# Substitutions in a minibinder against integration host factor subunit alpha

One phenylalanine stood out on the target: it lay in a strand, with four hydrophobic side chains from the starting binder gathered around it. The target was integration host factor subunit alpha, part of a bacterial DNA-bending protein, and the binder was an 81-residue design with three helices. All structures and binding outcomes here came from computation, and none was measured.

Target sequence: MALTKEKIIEALFEEIDIPKSESRRLVENTLEIIKSALESGEDVLLSGFGKFVVKRKQPRRGRNPQTKQDIQLRARKVVVFKVSGVLRTNINNGHYAG

Starting binder: EELSEEEELAEKMFIRFLLADIIRIQVENGIPAASKKKIKKALKLAKKTLEEYNSLSDKEKEVIEKSFEKYGKILLEIINQ

Predicted structure:
């Protein structure tokens, strides 16, 4: 069973005792906040386990300069998820700072 | 859709870390969504999960980290619809 928005909502209810309707609102608000930050080009840290990193790919110059279906070759934002180096290298030394 | 025991553990850990971040992000954006007690509960759960992760063998950690890469990608898809 793959990760879903509903599973995250259910976990807030089951693990933290936040009612389902409030849990849904929290999840949806958080996803929108993350989306807006990423759209603006900001990295988003999920403290302790990972980070969404926004990268700007340089457009490829003129691969299809003569087609009417030009591939859009302008700069693009690509988002990748990086597992935290703290999880991999430095977690052995301590706990979350928070 | 069937997950191995290691993948089920990885999903559980990923979600538990994420719960703390959901609450932190709300607070940082001035939108208090949970009581102080529930905020502390989410942070305590994340700390416990970190301790459990740190107690795993190197092999188990590698499986979990690889699964976290997958779950992070899925979460991004959820964010973007």
């Amino acid at each position: 069973m793959a990760l879903t928005k509903e599973k995250i909502i259910e976990a807030l209810f089951e693990e933290i005792d936040i009612p389902k309707s409030e849990s849904r609102r929290l999840v949806e608000n958080t996803l929108e906040i993350i989306k807006s930050a990423l759209e603006s080009g900001e990295d988003v840290l999920l403290s302790g386990f990972g980070k969404f990193v926004v990268k700007r790919k340089q457009p490829r110059r003129g691969r299809n300069p003569q087609t009417k279906q030009d591939i859009q070759l302008r700069a693009r934002k690509v988002v990748v998820f990086k597992v935290s180096g703290v999880l991999r290298t430095n977690i052995n030394n301590g706990h979350y700072a928070g | 859709e069937e997950l191995s025991e290691e993948e089920e553990l990885a999903e559980k850990m990923f979600i538990r870390f994420l719960l703390a971040d959901i609450i932190r992000i709300q607070v940082e954006n001035g939108i208090p969504a949970a009581s102080k007690k529930k905020i502390k509960k989410a942070l305590k759960l994340a700390k416990k999960t970190l301790e459990e992760y740190n107690s795993l063998s190197d092999k188990e950690k590698e499986v979990i980290e690889k699964s976290f890469e997958k779950y992070g990608k899925i979460l991004l898809e959820i964010i973007n619809q």

That phenylalanine was target F49, and its partners were binder F14, L18, F17 and F68. Each step made substitutions in the parent, meaning the best design up to that point. Substitutions always refer to the binder.

1. D21S, K38Y and L75E, one in each helix, were together predicted to be deleterious, so the starting design remained the parent. Serine lost the aspartate's hydrogen bonds to target S47, and tyrosine lost the lysine's bond to the target D17 backbone. Glutamate exchanged packing on target F52 for a salt bridge with target K57. The binder also shifted, leaving the blame hard to assign.

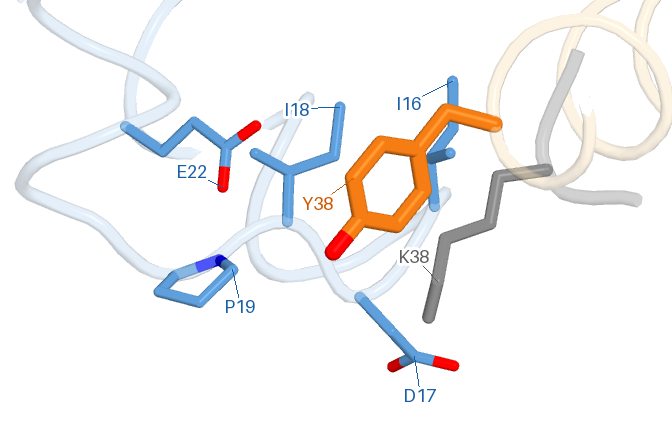
K38Y beside target I16, D17 and I18, with the old side chain gray, the new one orange and target residues blue. Dashes in these pictures mark polar contacts in a single prediction; a bond that most other predictions lack is treated as absent in the text.

2. With Q26N and L43Y, the design was expected to be a stronger binder, and it became the parent. The shorter amide in helix 1 kept its hydrogen bonds to target T30 and the target L26 backbone while adding one to target N29. The tyrosine in helix 2 only grazed target Y96, so asparagine seemed the likelier contributor, although neither was tested alone.

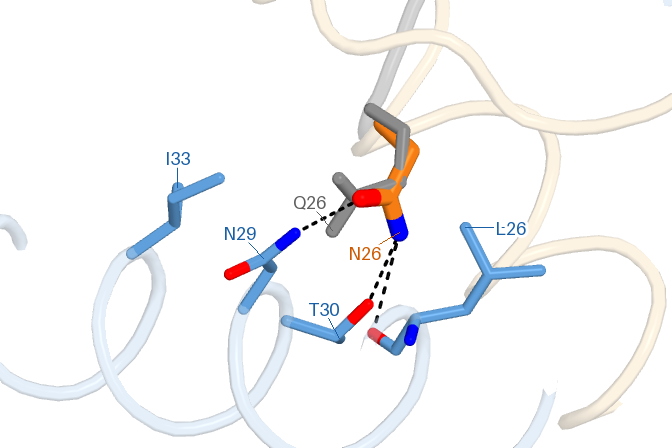
Q26N among target L26, N29, T30 and I33.

3. R16Q with E65A was predicted to be neutral and was not kept. In helix 1, glutamine gave up the arginine's salt bridge to target E15, while alanine in helix 3 scarcely reached target V83. Apparently neither original contact was essential.

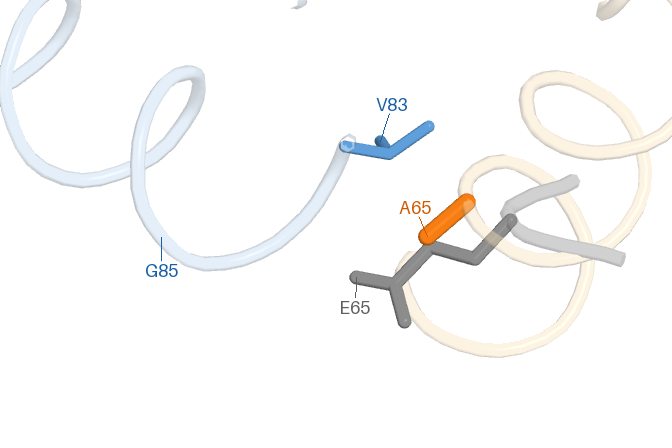
E65A near target V83 and G85.

4. Pairing E65A with L50F also left predicted binding about level, and the parent stood. Phenylalanine in helix 2 rested against target L87 as leucine had, so the larger ring found no new partner. Alanine again made little contact with target V83.

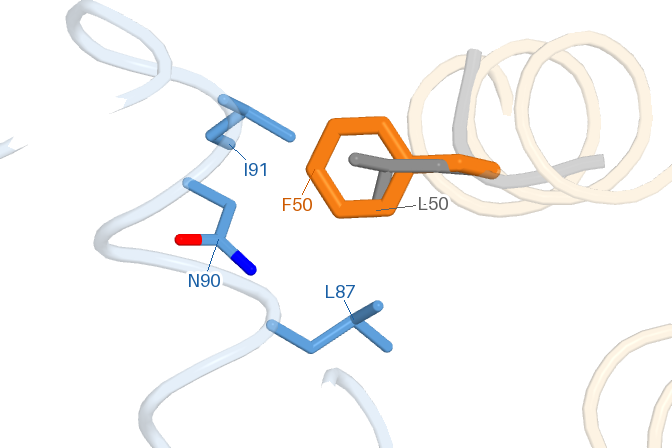
L50F with target L87, N90 and I91.

5. The prediction for R24Y and K73L was neutral, and both were dropped. Arginine in helix 1 had hydrogen-bonded to the target L45 backbone, whereas tyrosine leaned on target H95, possibly an even trade. Binder position 73, in helix 3, made no lasting target contact with either side chain.

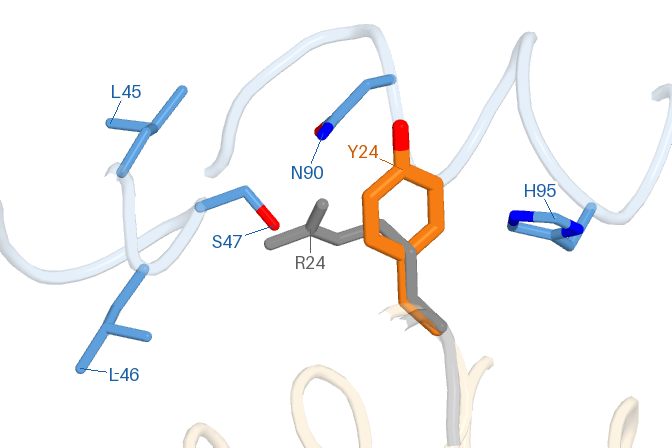
R24Y near target L45, L46, S47 and H95.

6. R24Q, Y43L and F68K were expected to make a weaker binder and were discarded. Glutamine swapped the bond to target L45 for contact with target Y96, which binder position 43 no longer reached. Lysine in helix 3 hydrogen-bonded to the backbones of target G48 and S84, but replaced an aromatic ring with a charged side chain beside target F49 and V83, a plausible cost. Binder F14 also lost target F81.

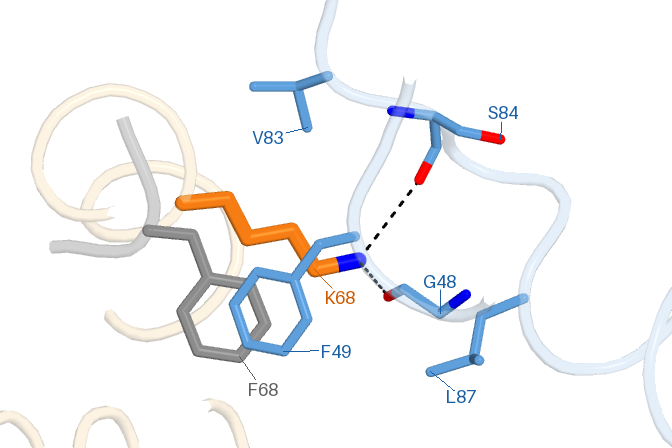
F68K among target G48, F49, V83 and S84.

7. E11Q, F17L and L50K were predicted to be beneficial, and all three were carried forward. In helix 1, glutamine replaced a salt bridge to target K7 with a hydrogen bond to the target M1 backbone, and leucine kept target F49 while releasing target L87. Lysine also left target L87, lying against target G48 and bonding to the target S47 backbone. Backbone groups suit such polar partners, which may have helped, but no substitution was isolated.

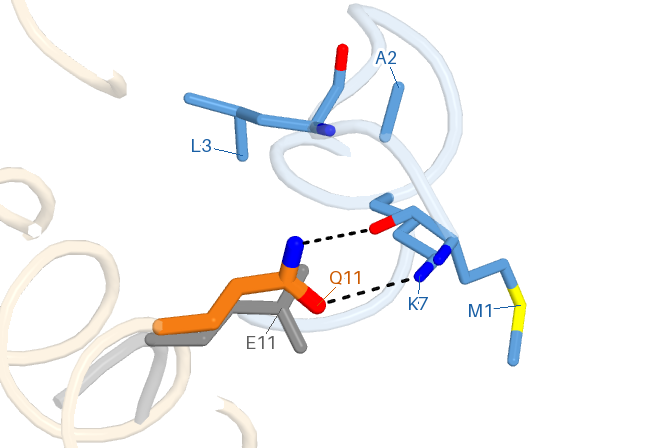
E11Q beside target M1, A2, L3 and K7.

8. I31V and Y53F gave a design expected to bind much like the parent, which was retained. The shorter valine, in a loop, loosened contact with target N29. Phenylalanine in helix 2 covered target L87 as tyrosine had, suggesting that the hydroxyl mattered little.

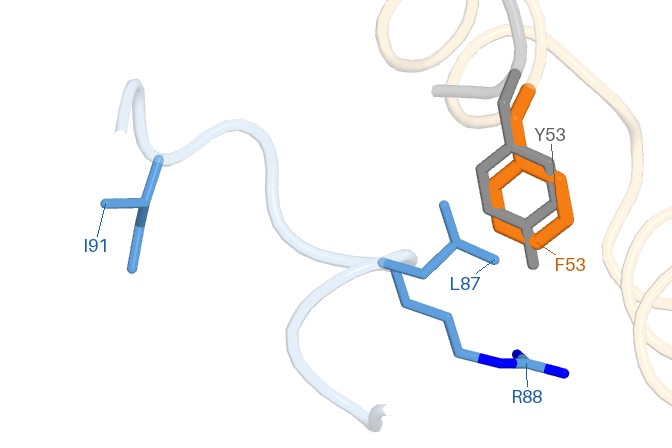
Y53F with target L87, R88 and I91.

9. L18E and L19I, neighbors in helix 1, were predicted to be deleterious and were rejected. Binder L18 had nestled against target I8 and F49; glutamate lost both and merely brushed target L46. Isoleucine preserved the contacts with target A11, L12, E15 and I16, so a carboxylate in a hydrophobic patch was the more probable problem.

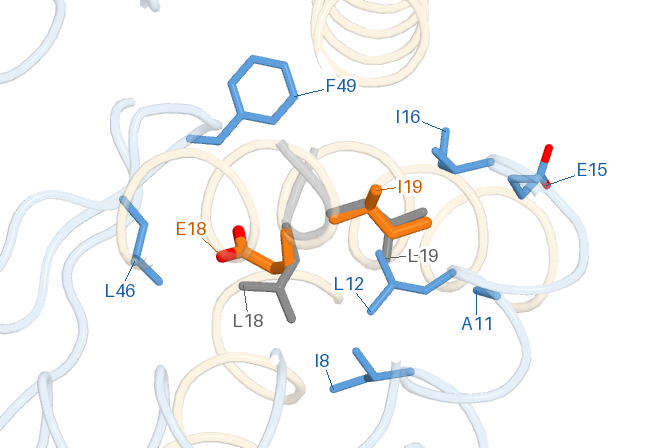
L18E and L19I among target I8, L12, I16, L46 and F49.

10. A stronger binder was expected from E1S and Y71N, and this design became the parent. The binder's first residue had no stable target contact before or after, and asparagine in helix 3 largely withdrew from target L3. Elsewhere, binder I78 gained target L3, binder K47 gained target Y96, and binder K41 lost its salt bridge to target D17. These contacts did not clearly explain the gain.

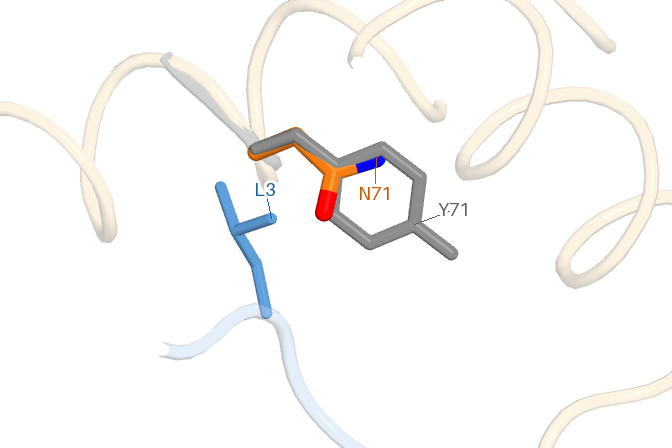
Y71N beside target L3.

11. D21V with K50Y was predicted to be neutral and was not adopted. Valine surrendered the hydrogen bonds to target S47 but touched target F49 as well as L46. Tyrosine bonded to the target G48 backbone and spread over target L87 and Y96. New packing may have offset the lost polar contacts.

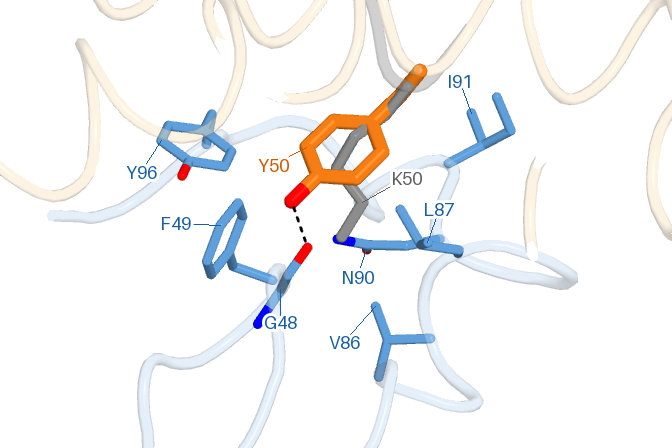
K50Y among target G48, L87 and Y96.

12. Combining F14H, R16G and N71L was expected to give a weaker binder, so the parent stayed. Binder F14 had spanned target L3, F49 and F81, while the smaller, more polar histidine held only F49. Glycine removed the salt bridge to target E15 and may have destabilized helix 1. Leucine restored packing on target L3 from binder position 71, evidently without compensating.

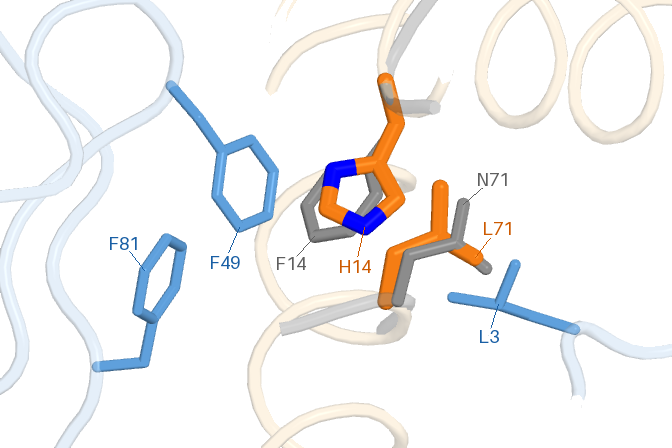
F14H and N71L with target L3, F49 and F81.

13. L19K, K38F and G72A were predicted to be deleterious and were set aside. Lysine gained a salt bridge to target E15 and a bond to the target A11 backbone, but lost target I16. Phenylalanine lay along target I16, D17 and I18 without the former backbone hydrogen bond. Alanine in helix 3 pressed on target F52 and F81, while binder F14 lost the latter. Disturbed hydrophobic packing perhaps outweighed the additions.

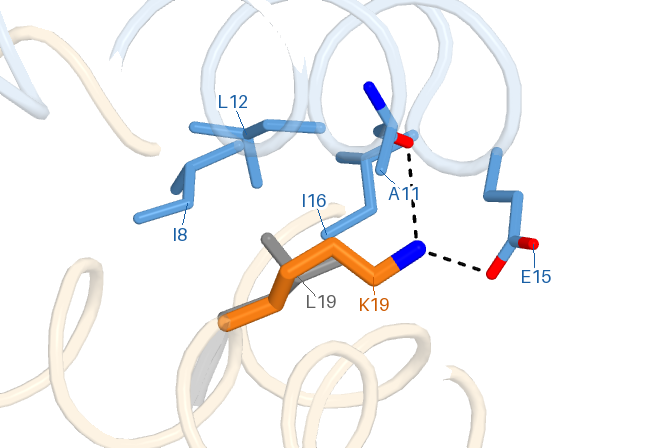
L19K beside target A11, L12, E15 and I16.

14. The design carrying I15W and N26H was expected to be a weaker binder and went no further. Tryptophan in helix 1 extended beyond target L3 to target K7 and I8, and binder Q11 lost a hydrogen bond it had by then formed with that lysine. Histidine kept the bond to target N29 but lost those to target L26 and T30. Either larger ring could have upset the fit.

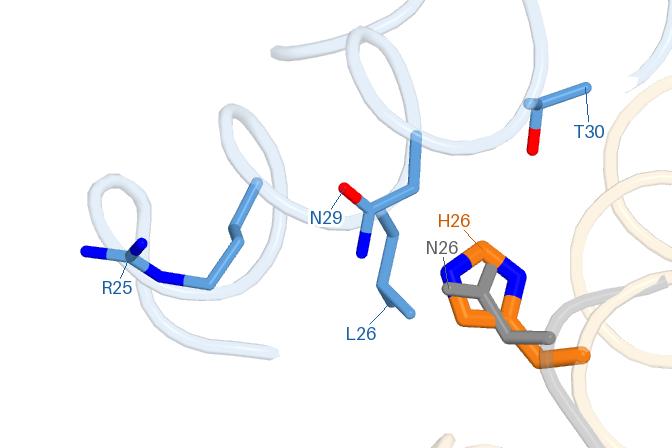
N26H near target R25, L26, N29 and T30.

15. For N26F and E69L, the predicted effect was neutral, leaving the parent in place. Phenylalanine sat against target L26 and N29 without the asparagine's hydrogen bonds, and leucine in helix 3 kept the glutamate's contact with target V83. Those bonds thus seemed replaceable, perhaps helped by a new one from the binder I22 backbone to target T30. This cast some suspicion on the preceding step's tryptophan.

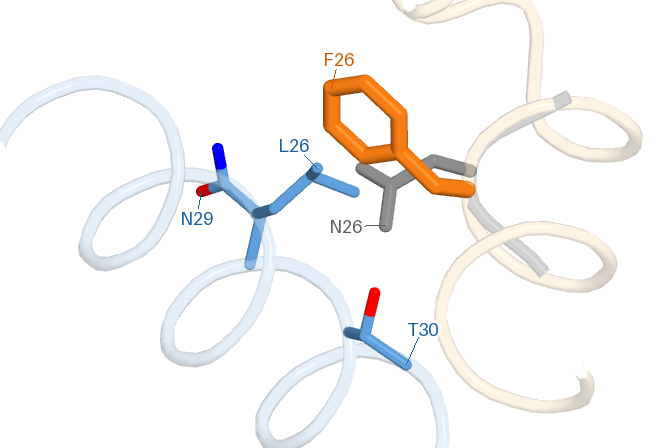
N26F with target L26, N29 and T30.

16. I23L and I31G were predicted to make little difference, and neither was kept. Leucine in helix 1 settled more fully onto target I18 and L26. Glycine nearly abandoned target N29, but neighboring binder P32 took up that contact, so gains and losses may have balanced.

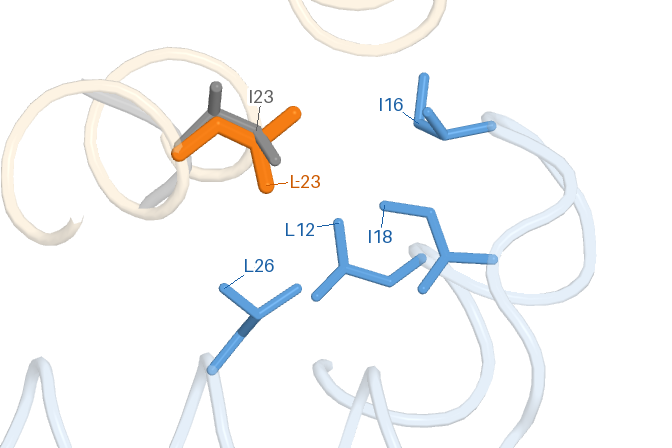
I23L among target L12, I16, I18 and L26.

17. L3M with I78V was expected to yield neither a stronger nor a weaker binder, and the parent was unchanged. Methionine, in the binder's opening loop, met target M1 just as leucine had. Valine in helix 3 traded target L3, T4 and L31 for target K5, suggesting some latitude at this end.

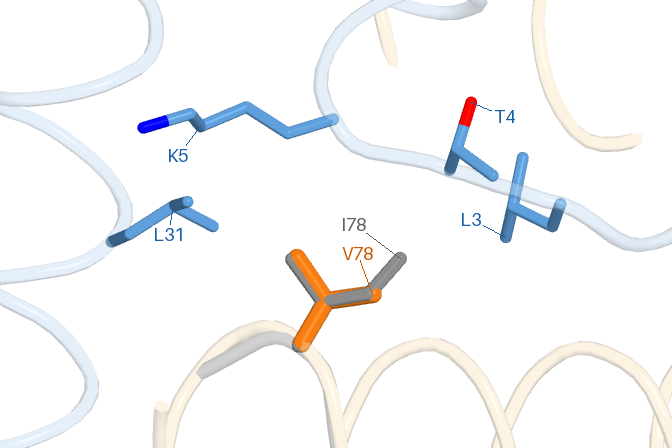
I78V near target L3, T4, K5 and L31.

18. L17I, L19Y and I79Y were predicted to be strongly deleterious and were rejected. Isoleucine kept target F49 and added target G48. Binder Y19 retained the leucine's partners and added hydrogen bonds to target E15 and the target A11 backbone. Binder Y79, in helix 3, left target I34 and F52 for target L31 and E32. Binder F14 and I22 lost target F81 and V27, respectively, so the bulky tyrosines may have disrupted the wider packing.

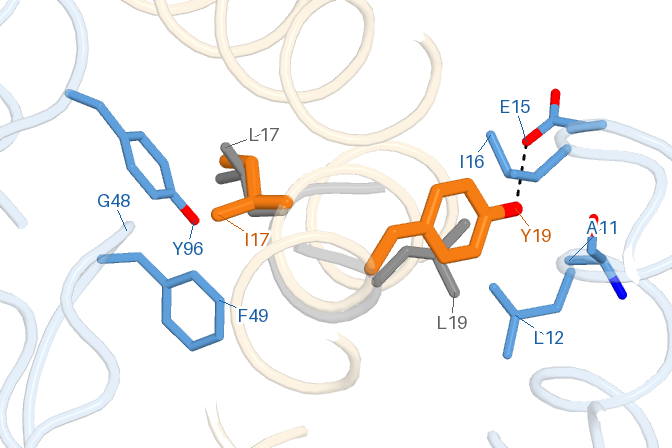
L19Y and L17I with target A11, L12, E15, I16, G48 and F49.

The best design overall was the parent established in step 10, which was expected to be a far stronger binder than the start and had a confidently predicted interface. It carried E1S, E11Q, F17L, Q26N, L43Y, L50K and Y71N.

Final binder: SELSEEEELAQKMFIRLLLADIIRINVENGIPAASKKKIKKAYKLAKKTKEEYNSLSDKEKEVIEKSFEKNGKILLEIINQ

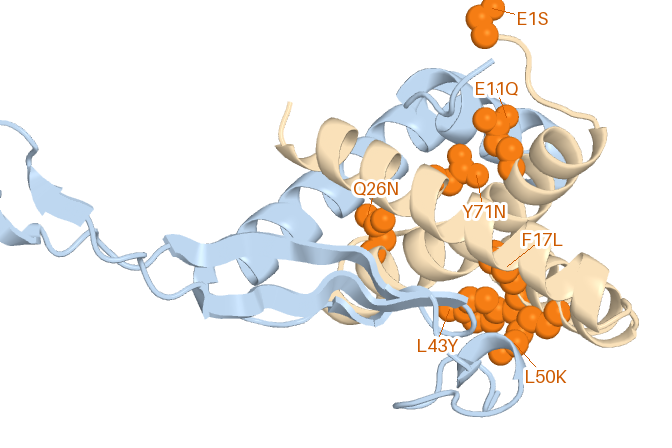
The final complex, with the target pale blue, the binder pale orange and side chains that differ from the start as orange spheres.

What did this target want from a binder? The predictions favored a hydrophobic face on helix 1: phenylalanine at binder position 14 against target L3, F49 and F81, leucines at 17 and 18 around target F49, and leucine at 19 against target L12 and I16. Binder I22 and I25 continued that face along target T30. From helix 3, binder F68 covered target F49, while binder L75, L76 and I79 surrounded target F52.

Around this core, the predictions favored a binder with Q11 near target M1 and K7, N26 near target N29 and T30, and K50 beside target G48. Polar contacts appeared more negotiable, since binder positions 16, 21, 24, 26 and 50 all accepted replacements in neutral combinations.

The predictions disfavored combinations that put charge at binder positions 18, 19, 68 or 75, histidine at 14, or large aromatic rings at 15, 19 or 79. Because substitutions always came in groups, each preference remained an inference, but added hydrogen bonds repeatedly failed to rescue predicted binding when the hydrophobic core was disturbed.